Target, MaoC-like domain-containing protein from Vibrio ishigakensis: MFLTPYFVQENNQFHFTRAQASNFAKGIAGDFNPIHDEDNSRFCVPGDLLFAVMLQQEGISRSMEFTFSGMVTEGTELHINHESEENKAVVDENDKVYLACTVRAKTVRMPSLSKK
Starting binder, a nanobody: EVQLVESGGGLVQPGGSLRLSCAASGRTSSTFLMGWYRQAPGKGRELVAGIFVAGGVTGYADSVKGRFTISRDNAKNTLYLQMNSLRPEDTAVYYCAFILRRDDPNTITYTIYWGQGTLVTVSS

This is the structural model for those sequences.
């Protein structure tokens, strides 16, 4: 899909290389902060990339809000933790939260769109 | 606050064309991503096409590549979806979404605004 060149996924886990994160920051997000440069000793993955992966992997509901709470470095193995249908998070292997997603329900009912 | 109003949906024969519009009002200056999503009966809401605002890079679902074109008119604050060579499987409610990004001292918050949708029916 649209984000395939910008992350590495295996099973239910994903991570980023410095090149992937830097290319996304500069080419897609227009983010030229030096902390996203491949050679920066304090390198981190742009939050926009984490957001975009979460959006792609989890789909999108009618109302969602995303909040960052940590900085991801290259190679950090991440997965999506579902606390509920309304609360999802991107976490590492130690359950540290990097991105939280809150789904805000609206009054419009979605007809039979999901299978349980 | 952002308000989105879609228009341009309707009934069209296979092979036909439609152009969807999404008029945005309110504070859109921090928009990170603009997109069209669709939801067919019995299916989840799927991304059809999007524009990353800063770089202007567009992306399309594989099912619509070559047939649909996303574009924007910044002066009118309007997002468009030109849909050509329509097929019955394109039948869905189409939703416009603007995703805004806000930087705070220790967090980054994204908020997704949706229109109410416009129905596209492709049928003989």
């Amino acid at each position: 899909m649209f984000l395939t060149p910008y992350f590495v996924q295996e099973n239910n886990q994903f991570h980023f290389t410095r090149a992937q994160a830097s290319n996304f920051a500069k080419g897609i997000a227009g983010d030229f902060n030096p902390i996203h440069d491949e050679d920066n000793s304090r390198f981190c993955v742009p939050g926009d990339l984490l957001f975009a992966v979460m959006l792609q992997q989890e789909g999108i509901s009618r109302s969602m809000e995303f909040t960052f709470s940590g900085m991801v470095t290259e190679g950090t193995e991440l997965h999506i933790n579902h606390e509920s249908e309304e609360n999802k998070a991107v976490v590492d292997e130690n359950d540290k939260v990097y991105l939280a997603c809150t789904v805000r329900a609206k009054t419009v009912r979605m007809p039979s769109l999901s299978k349980k | 606050e952002v308000q989105l109003v879609e228009s341009g949906g309707g009934l069209v024969q296979p092979g036909g064309s439609l152009r969807l519009s999404c008029a945005a009002s309110g504070r859109t200056s921090s928009t990170f991503l603009m997109g069209w999503y669709r939801q067919a009966p019995g299916k989840g809401r799927e991304l059809v096409a999007g524009i990353f605002v800063a770089g202007g890079v567009t992306g399309y679902a594989d099912s619509v590549k070559g047939r649909f074109t996303i574009s924007r008119d910044n002066a009118k604050n309007t997002l468009y979806l030109q849909m050509n060579s329509l097929r019955p499987e394109d039948t869905a409610v189409y939703y416009c979404a603007f995703i805004l990004r806000r930087d705070d001292p220790n967090t980054i918050t994204y908020t997704i605004y949706w229109g109410q949708g416009t129905l596209v029916t492709v049928s003989s």

Structures and binding changes alike come from a computational model that judges predicted interfaces; nothing here has been measured.

## Candidate 1: Phe32 to Ile, Arg101 to Tyr, Tyr110 to Asp

The Phe32 to Ile, Arg101 to Tyr and Tyr110 to Asp change seems, by prediction, to hurt badly, and the baseline stays as the starting design. In that design, binder Phe32 (CDR1) rests against target Ala29, Asp48 and Phe51. Binder Arg101 (CDR3) forms a salt bridge with target Asp48. Binder Tyr110, also in CDR3, hydrogen-bonds to Asp48 and sits among target Phe51, Phe66 and Phe68. The model cannot place the new side chains reliably, so their contacts are unknown. A likely factor is charge: the trio removes a positive partner of Asp48 and adds a second negative group nearby. Which swap matters most can't be told.

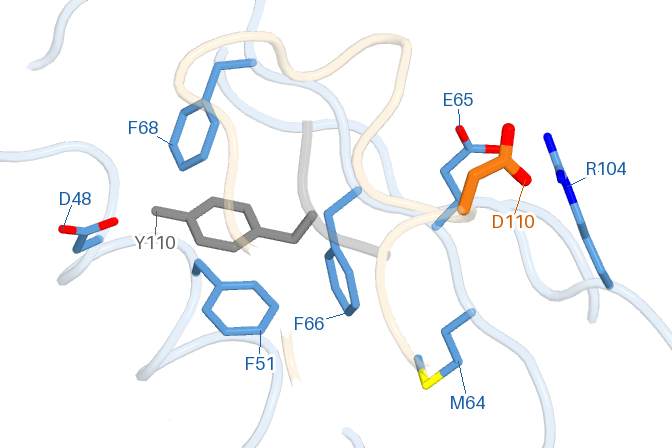
Close-up of binder Tyr110 to Asp, laid onto the earlier design's pose, with the old side chain gray, the new one orange and target residues including Asp48, Phe51 and Phe66 blue. Dashes in these pictures mark polar contacts in a single prediction; the discussion ignores those that don't recur across predictions.

## Candidate 2: Phe52 to Leu, Ile108 to Val, Thr109 to Ser

Phe52 to Leu, Ile108 to Val and Thr109 to Ser together leave the binder a much weaker binder in the model's estimate, so the baseline is unchanged. Phe52 (CDR2) lies against target Phe2 and Ile28. In CDR3, Ile108 packs against target Phe68 and pairs with it backbone to backbone, while Thr109 touches target Glu65. Again, no trustworthy placement exists for the replacements. All three side chains become smaller, so lost packing is a reasonable suspicion, but the trio does not show where the loss arises.

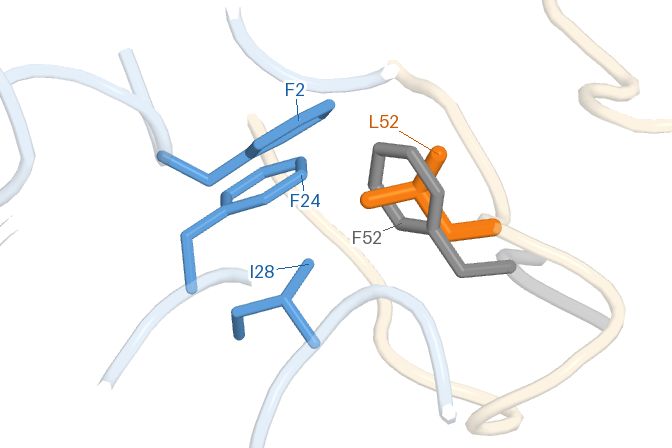
Close-up of binder Phe52 to Leu beside target Phe2, Phe24 and Ile28.

## Candidate 3: Thr109 to Ser

Binding verdict, Thr109 to Ser in the binder: predicted steady, with no clear gain or loss, so the baseline remains the starting design. This swap tests one member of the previous trio alone. Thr109 touches target Glu65 from CDR3; Ser109 keeps no lasting contact with the target, and neighbouring binder Thr107 also lets go of target Thr67. Since the prediction hardly moves, these contacts probably contribute little. Ser109 by itself therefore does not account for the large loss in candidate 2.

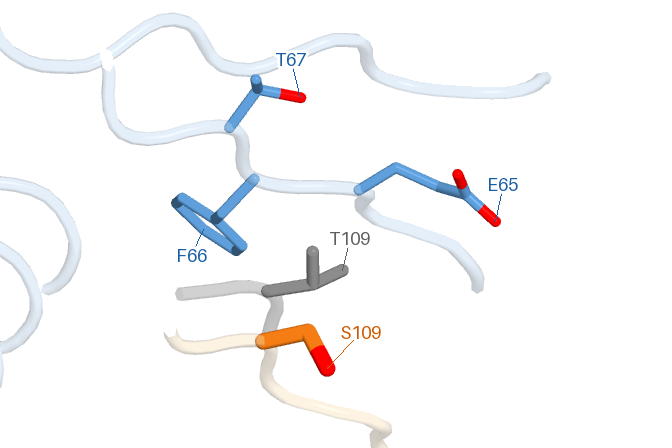
Close-up of binder Thr109 to Ser near target Glu65, Phe66 and Thr67.

## Candidate 4: Gly55 to Arg, Ile112 to Thr

With Gly55 to Arg and Ile112 to Thr, the predicted hold of the binder on the target tightens, and this pair becomes the new baseline. Gly55 (CDR2) has no side chain to offer and only grazes target Gly27 and Ile28. Arg55 lies firmly against both and reaches target Gly30. In CDR3, Ile112 packs on target Ile60, Met64 and Phe66, whereas Thr112 keeps only Ile60. Binder Trp114 also loses a hydrogen bond to the backbone of target Ser61. The larger surface of Arg55 may outweigh these losses, but the two swaps are never separated.

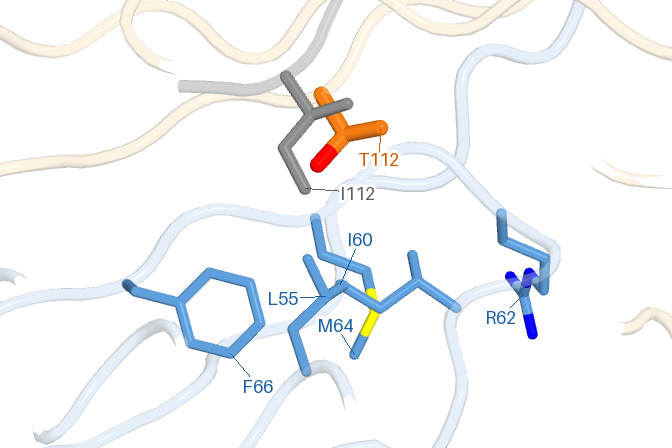
Close-up of binder Ile112 to Thr near target Ile60, Arg62, Met64 and Phe66.

## Candidate 5: Phe52 to Leu, Arg55 to Asn, Gly59 to Ile

The Phe52 to Leu, Arg55 to Asn and Gly59 to Ile change seems, by prediction, to hurt a great deal; the baseline from candidate 4 stands. All three positions belong to CDR2. Phe52 covers target Phe2 and Ile28, Arg55 lies along target Gly27, Ile28 and Gly30, and Gly59 makes only a light touch on target Phe2. The model offers no dependable position for any replacement. Leu and Asn are smaller than the residues they replace, which may leave this patch less well covered, though Ile59 is larger than Gly and its part remains unknown.

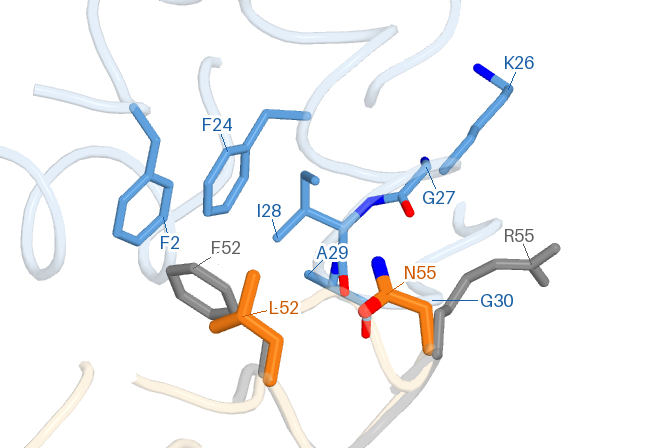
Close-up of binder Phe52 to Leu and Arg55 to Asn, laid onto the earlier design's pose, with target Phe2, Gly27, Ile28 and Gly30.

## Candidate 6: Phe52 to Asp, Gly59 to Ile

Phe52 to Asp with Gly59 to Ile leaves the binder a far weaker binder, as modelled, and the baseline does not move. Phe52 provides an aromatic surface for target Phe2 and Ile28, both nonpolar. Asp52 would put a small, negatively charged group there instead, a plausible reason for the loss. Neither new residue can be placed with confidence, so no replacement contacts can be described. Ile59 is present in both this candidate and the last, which means its own effect is still hidden.

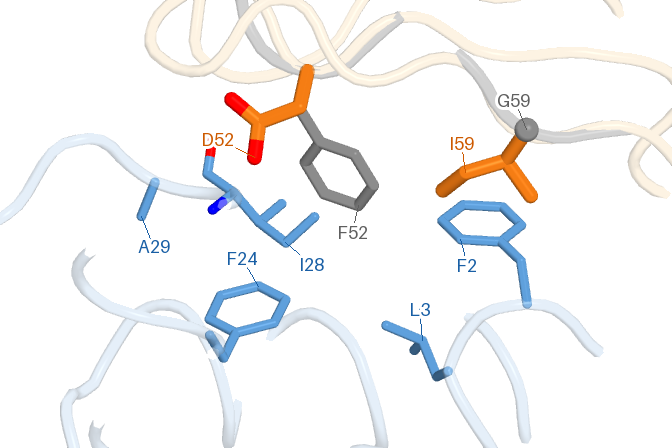
Close-up of binder Phe52 to Asp and Gly59 to Ile, laid onto the earlier design's pose, with target Phe2, Phe24 and Ile28.

## Candidate 7: Thr107 to Ser

Binding verdict, Thr107 to Ser in the binder: predicted steady, so the swap is not carried forward. In the current baseline, Thr107 (CDR3) has no lasting contact with the target. Ser107 gains one, packing against target Glu65 and hydrogen-bonding to it. The extra bond looks attractive on paper, yet the prediction barely responds. One possible reading is that a polar contact here simply replaces contacts with water. A new hydrogen bond in a model is not automatically a better binder.

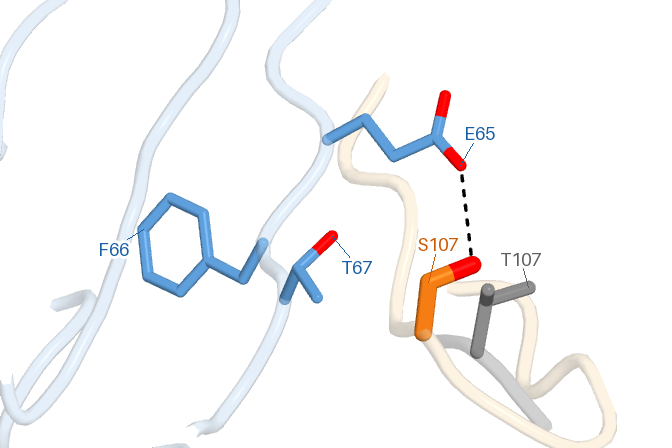
Close-up of binder Thr107 to Ser beside target Glu65, Phe66 and Thr67, with the old binder laid onto the new pose.

## Candidate 8: Thr112 to Asp

With Thr112 to Asp, the predicted hold of the binder on the target loosens, and Thr112 stays in the baseline. Thr112, in CDR3, packs on target Ile60. Asp112 gives up that contact and lies against target Arg62 instead. Opposite charges might be expected to help, but the model shows packing here without a salt bridge. The likely lesson is that being near Arg62 does not repay the lost contact with nonpolar Ile60. Because this is a single swap, the predicted loss belongs to position 112 itself.

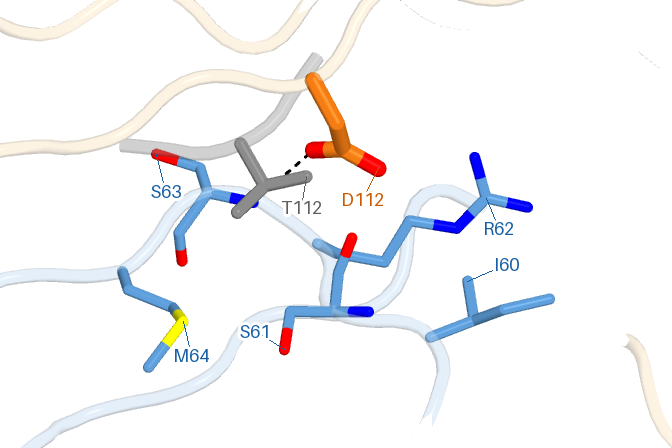
Close-up of binder Thr112 to Asp near target Ile60, Ser61, Arg62 and Ser63.

## Candidate 9: Gly59 to Phe

The Gly59 to Phe change seems, by prediction, to help, and it joins Arg55 and Thr112 in the new baseline. Gly59 sits in CDR2 and only brushes target Phe2. Phe59 packs properly against that residue, and binder Phe52 gains a contact with target Phe24. The probable reason is simple: a large aromatic side chain gives nonpolar Phe2 a partner where there was almost nothing. This swap stands alone, so the predicted gain can be credited to it.

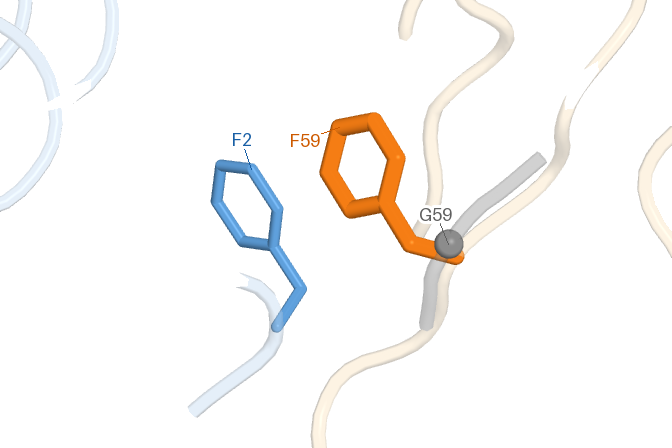
Close-up of binder Gly59 to Phe against target Phe2.

## Candidate 10: Phe52 to Asp, Arg101 to His, Asn106 to Gln

Phe52 to Asp, Arg101 to His and Asn106 to Gln leave the binder a much weaker binder according to the model, so the baseline holds. Phe52 now packs on target Phe2, Phe24 and Ile28; Arg101 keeps its salt bridge with target Asp48; Asn106, in CDR3, lightly touches target Phe66, Thr67 and Phe68. None of the three replacements can be placed reliably. Asp52 again sets a negative charge among nonpolar neighbours, and His101 is less dependably positive than Arg. Either could contribute, and the trio does not separate them.

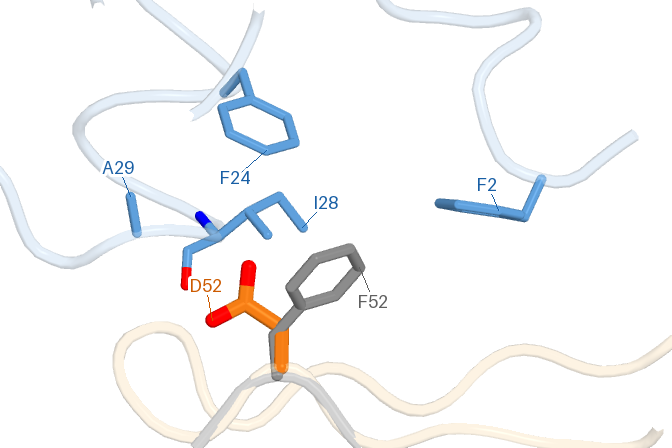
Close-up of binder Phe52 to Asp, laid onto the earlier design's pose, with target Phe2, Phe24, Ile28 and Ala29.

## Candidate 11: Arg101 to Pro, Thr111 to Asp, Thr112 to Ile

Binding verdict, Arg101 to Pro, Thr111 to Asp and Thr112 to Ile in the binder: predicted to be greatly worsened, with the baseline unchanged. Pro101 cannot replace the salt bridge that Arg101 makes with target Asp48. Asp111 loses the faint touch of Thr111 on target Arg62 and Ser63. Ile112 packs on target Ile60 and Met64, but the hydrogen bonds of Thr112 to the backbones of target Ser61 and Arg62 disappear. The whole binder also shifts on the target. Loss of the charge pair is a likely contributor, though the swaps share the blame.

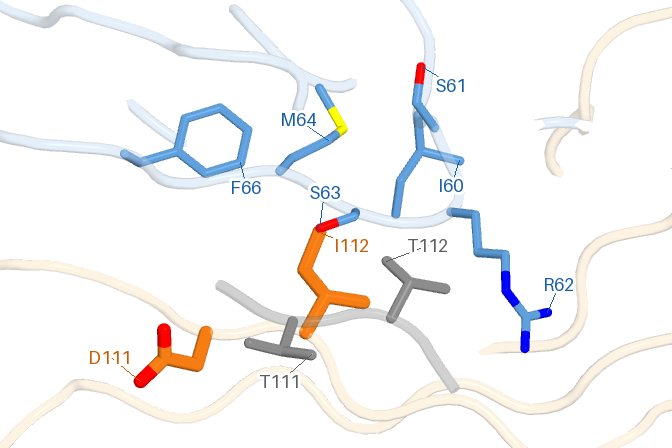
Close-up of binder Thr111 to Asp and Thr112 to Ile near target Ile60, Ser61, Arg62 and Met64.

## Candidate 12: Asn106 to Ser, Tyr110 to Ile, Thr112 to Tyr

With Asn106 to Ser, Tyr110 to Ile and Thr112 to Tyr, the predicted hold of the binder on the target loosens sharply, and the baseline stays. Ser106 loses the light contacts of Asn106 with target Phe66, Thr67 and Phe68. Ile110 keeps target Phe51 and Phe66 but gives up the hydrogen bond to Asp48 and the backbone pairing with Met64. Tyr112, by contrast, gains contacts, packing along target Ile60, Ser61, Arg62 and Ser63. The size of the loss is not explained by these contacts, and no single swap can be singled out.

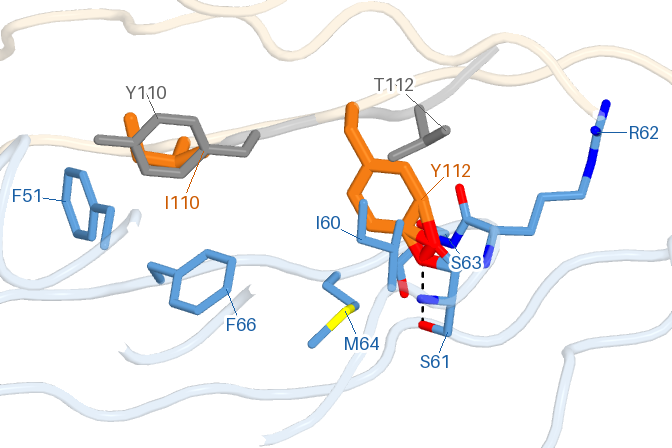
Close-up of binder Tyr110 to Ile and Thr112 to Tyr near target Phe51, Ile60, Arg62 and Phe66.

## Candidate 13: Asp104 to Tyr, Thr111 to Leu

The Asp104 to Tyr and Thr111 to Leu change seems, by prediction, to do nothing of note, and neither swap enters the baseline. Asp104, in CDR3, has no lasting contact with the target, and Tyr104 finds none either. Thr111 grazes target Arg62 and Ser63; Leu111 grazes Met64 and Glu65 instead. Binder Thr107 lets go of target Glu65. One weak set of contacts replaces another, which fits a flat result.

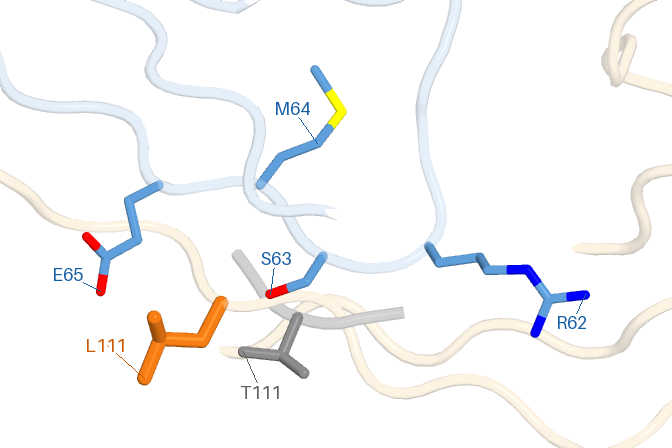
Close-up of binder Thr111 to Leu near target Arg62, Ser63, Met64 and Glu65.

## Candidate 14: Thr111 to Leu

Thr111 to Leu alone leaves the binder an equally good binder, as far as the model can tell, so Thr111 remains in the baseline. Leu111 packs more firmly on target Ser63 than Thr111 does, while binder Phe52, over in CDR2, loses its contact with target Phe24. The small gain and small loss may roughly cancel. A nonpolar side chain beside polar Ser63 is, in any case, not an obvious improvement.

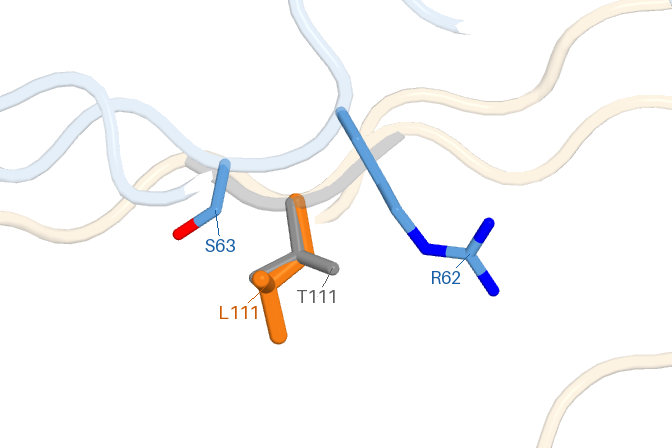
Close-up of binder Thr111 to Leu beside target Arg62 and Ser63.

## Candidate 15: Phe52 to Arg, Tyr110 to Ile, Thr111 to Glu

Binding verdict, Phe52 to Arg, Tyr110 to Ile and Thr111 to Glu in the binder: predicted to be improved, and all three swaps enter the new baseline. Arg52 gives up target Phe2 and Phe24 but keeps Ile28, hydrogen-bonds to its backbone and forms a salt bridge with target Asp48. Ile110 loses Tyr110's hydrogen bond to Asp48, yet packs on target Phe51, Leu55, Met64 and Phe66. Glu111 only grazes target Arg62. Arg52's positive charge opposite Asp48 is a likely source of the gain, and a contrast with the negative Asp52 tried earlier, but the three swaps arrive together.

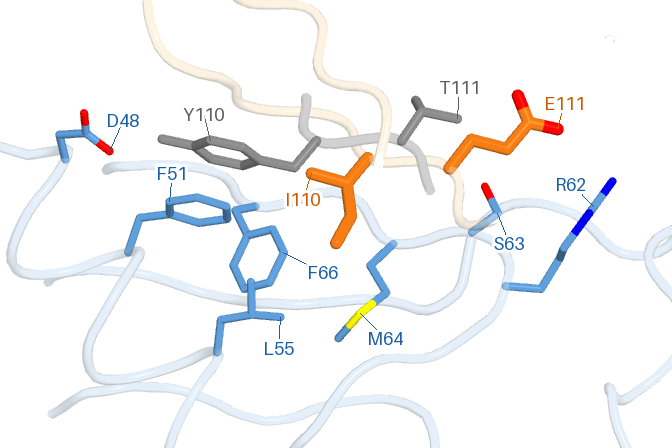
Close-up of binder Tyr110 to Ile and Thr111 to Glu near target Asp48, Phe51, Leu55, Arg62 and Met64.

## Candidate 16: Glu111 to Leu

With Glu111 to Leu, the predicted hold of the binder on the target loosens, and Glu111 stays in the baseline. Glu111 barely reaches target Arg62, while Leu111 packs on target Ser63, Met110, Pro111 and Leu113. Binder Ile110 loses its contact with target Leu55. Judged by contacts alone, Leu111 looks richer, so they do not explain the loss. Removing a negative charge close to positive Arg62 may play a part.

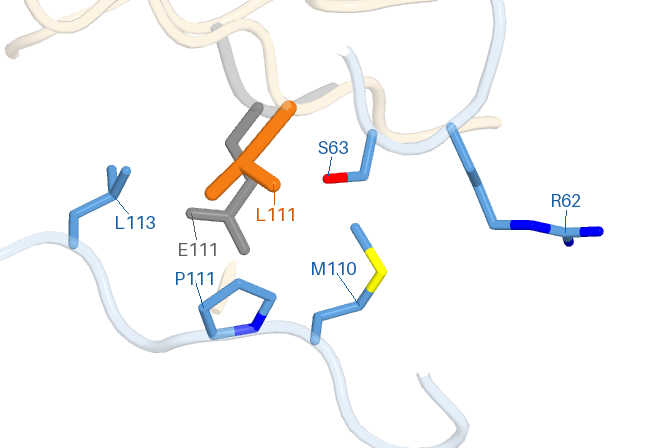
Close-up of binder Glu111 to Leu near target Arg62, Ser63, Met110, Pro111 and Leu113.

## Candidate 17: Val57 to Thr, Thr112 to Leu

The Val57 to Thr and Thr112 to Leu change seems, by prediction, to hurt severely, and the baseline is kept. Val57 (CDR2) packs on target Ile28; the more polar Thr57 has no lasting contact. Leu112 packs on target Ile60, Ser61 and Arg62 but lacks Thr112's side-chain hydrogen bond to the backbone of Ser61. The binder shifts, and Arg52 loses both Ile28 and its salt bridge with Asp48. That lost charge pair probably matters, though which swap provokes the shift is unclear.

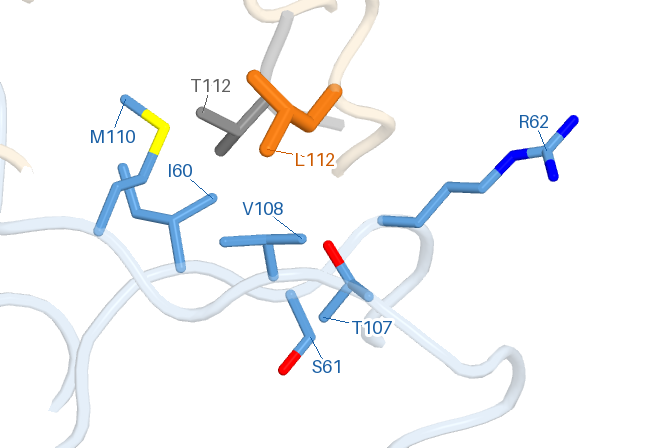
Close-up of binder Thr112 to Leu near target Ile60, Ser61 and Arg62.

## Candidate 18: Ile110 to Tyr

Ile110 to Tyr leaves the binder a much weaker binder, the model predicts, so Ile110 stays. It packs on target Phe51, Leu55, Met64 and Phe66, and its backbone pairs with Met64. Tyr110 has no reliable placement here, although the same residue sat comfortably in the starting design. What differs now includes Arg52 and Glu111. A bulkier, more polar side chain may suit this nonpolar pocket less well in the new surroundings, but the missing pose leaves that open.

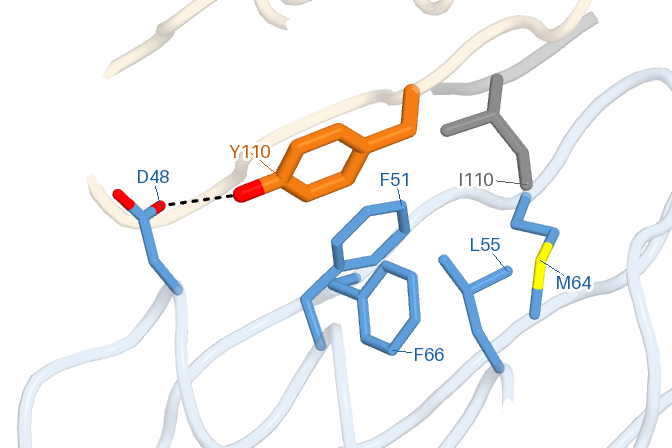
Close-up of binder Ile110 to Tyr near target Asp48, Phe51, Leu55, Met64 and Phe66.

## The final design

The best design is the baseline set by candidate 15. It carries Arg52, Arg55, Phe59, Ile110, Glu111 and Thr112, and is predicted to bind far better than the start.

Final binder: EVQLVESGGGLVQPGGSLRLSCAASGRTSSTFLMGWYRQAPGKGRELVAGIRVARGVTFYADSVKGRFTISRDNAKNTLYLQMNSLRPEDTAVYYCAFILRRDDPNTITIETYWGQGTLVTVSS

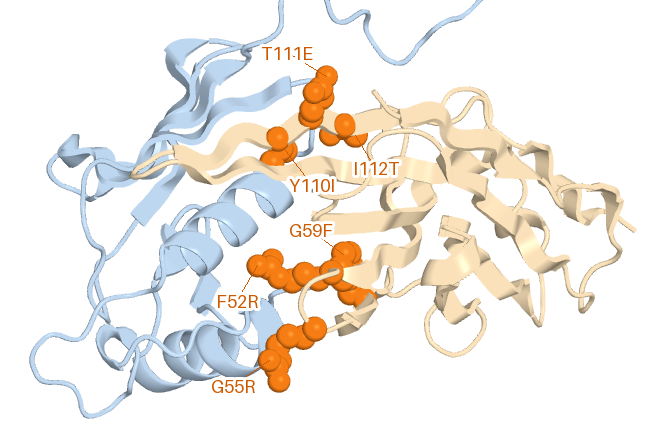
The whole final complex, with the target pale blue, the binder pale orange and the side chains that differ from the start shown as orange spheres.

## What this target wants from a binder

The predictions favor positive charge facing target Asp48. Arg101 supplies it throughout, and every group of swaps that removes it fares far worse, though never in isolation. Arg52 adds a second salt bridge in the final design; Leu or Asp at 52 appears only in groups that lose heavily.

Elsewhere in CDR2, the predictions favor an aromatic Phe59 against target Phe2, the clearest single gain. They also favor a long Arg55 along Gly27, Ile28 and Gly30, and nonpolar Val57 on Ile28, with less certainty because neither was tested alone.

In CDR3, position 110 calls for a nonpolar side chain among Phe51, Leu55, Met64 and Phe66 once Arg52 is in place. Position 112 favors a small Thr that can touch Ile60 and hydrogen-bond to the backbone of Ser61. Asp there is worse on its own, and Ile, Leu and Tyr appear only in losing groups. Position 111 depends on context: Thr and Leu are equivalent in one background, while Glu is preferred to Leu in the later one. Ser in place of Thr at 107 or 109 changes little.

What to avoid, on these predictions, is negative charge at 52 or 112, loss of the positive partners of Asp48, and trust in contact gains alone, since several candidates gain contacts without binding better.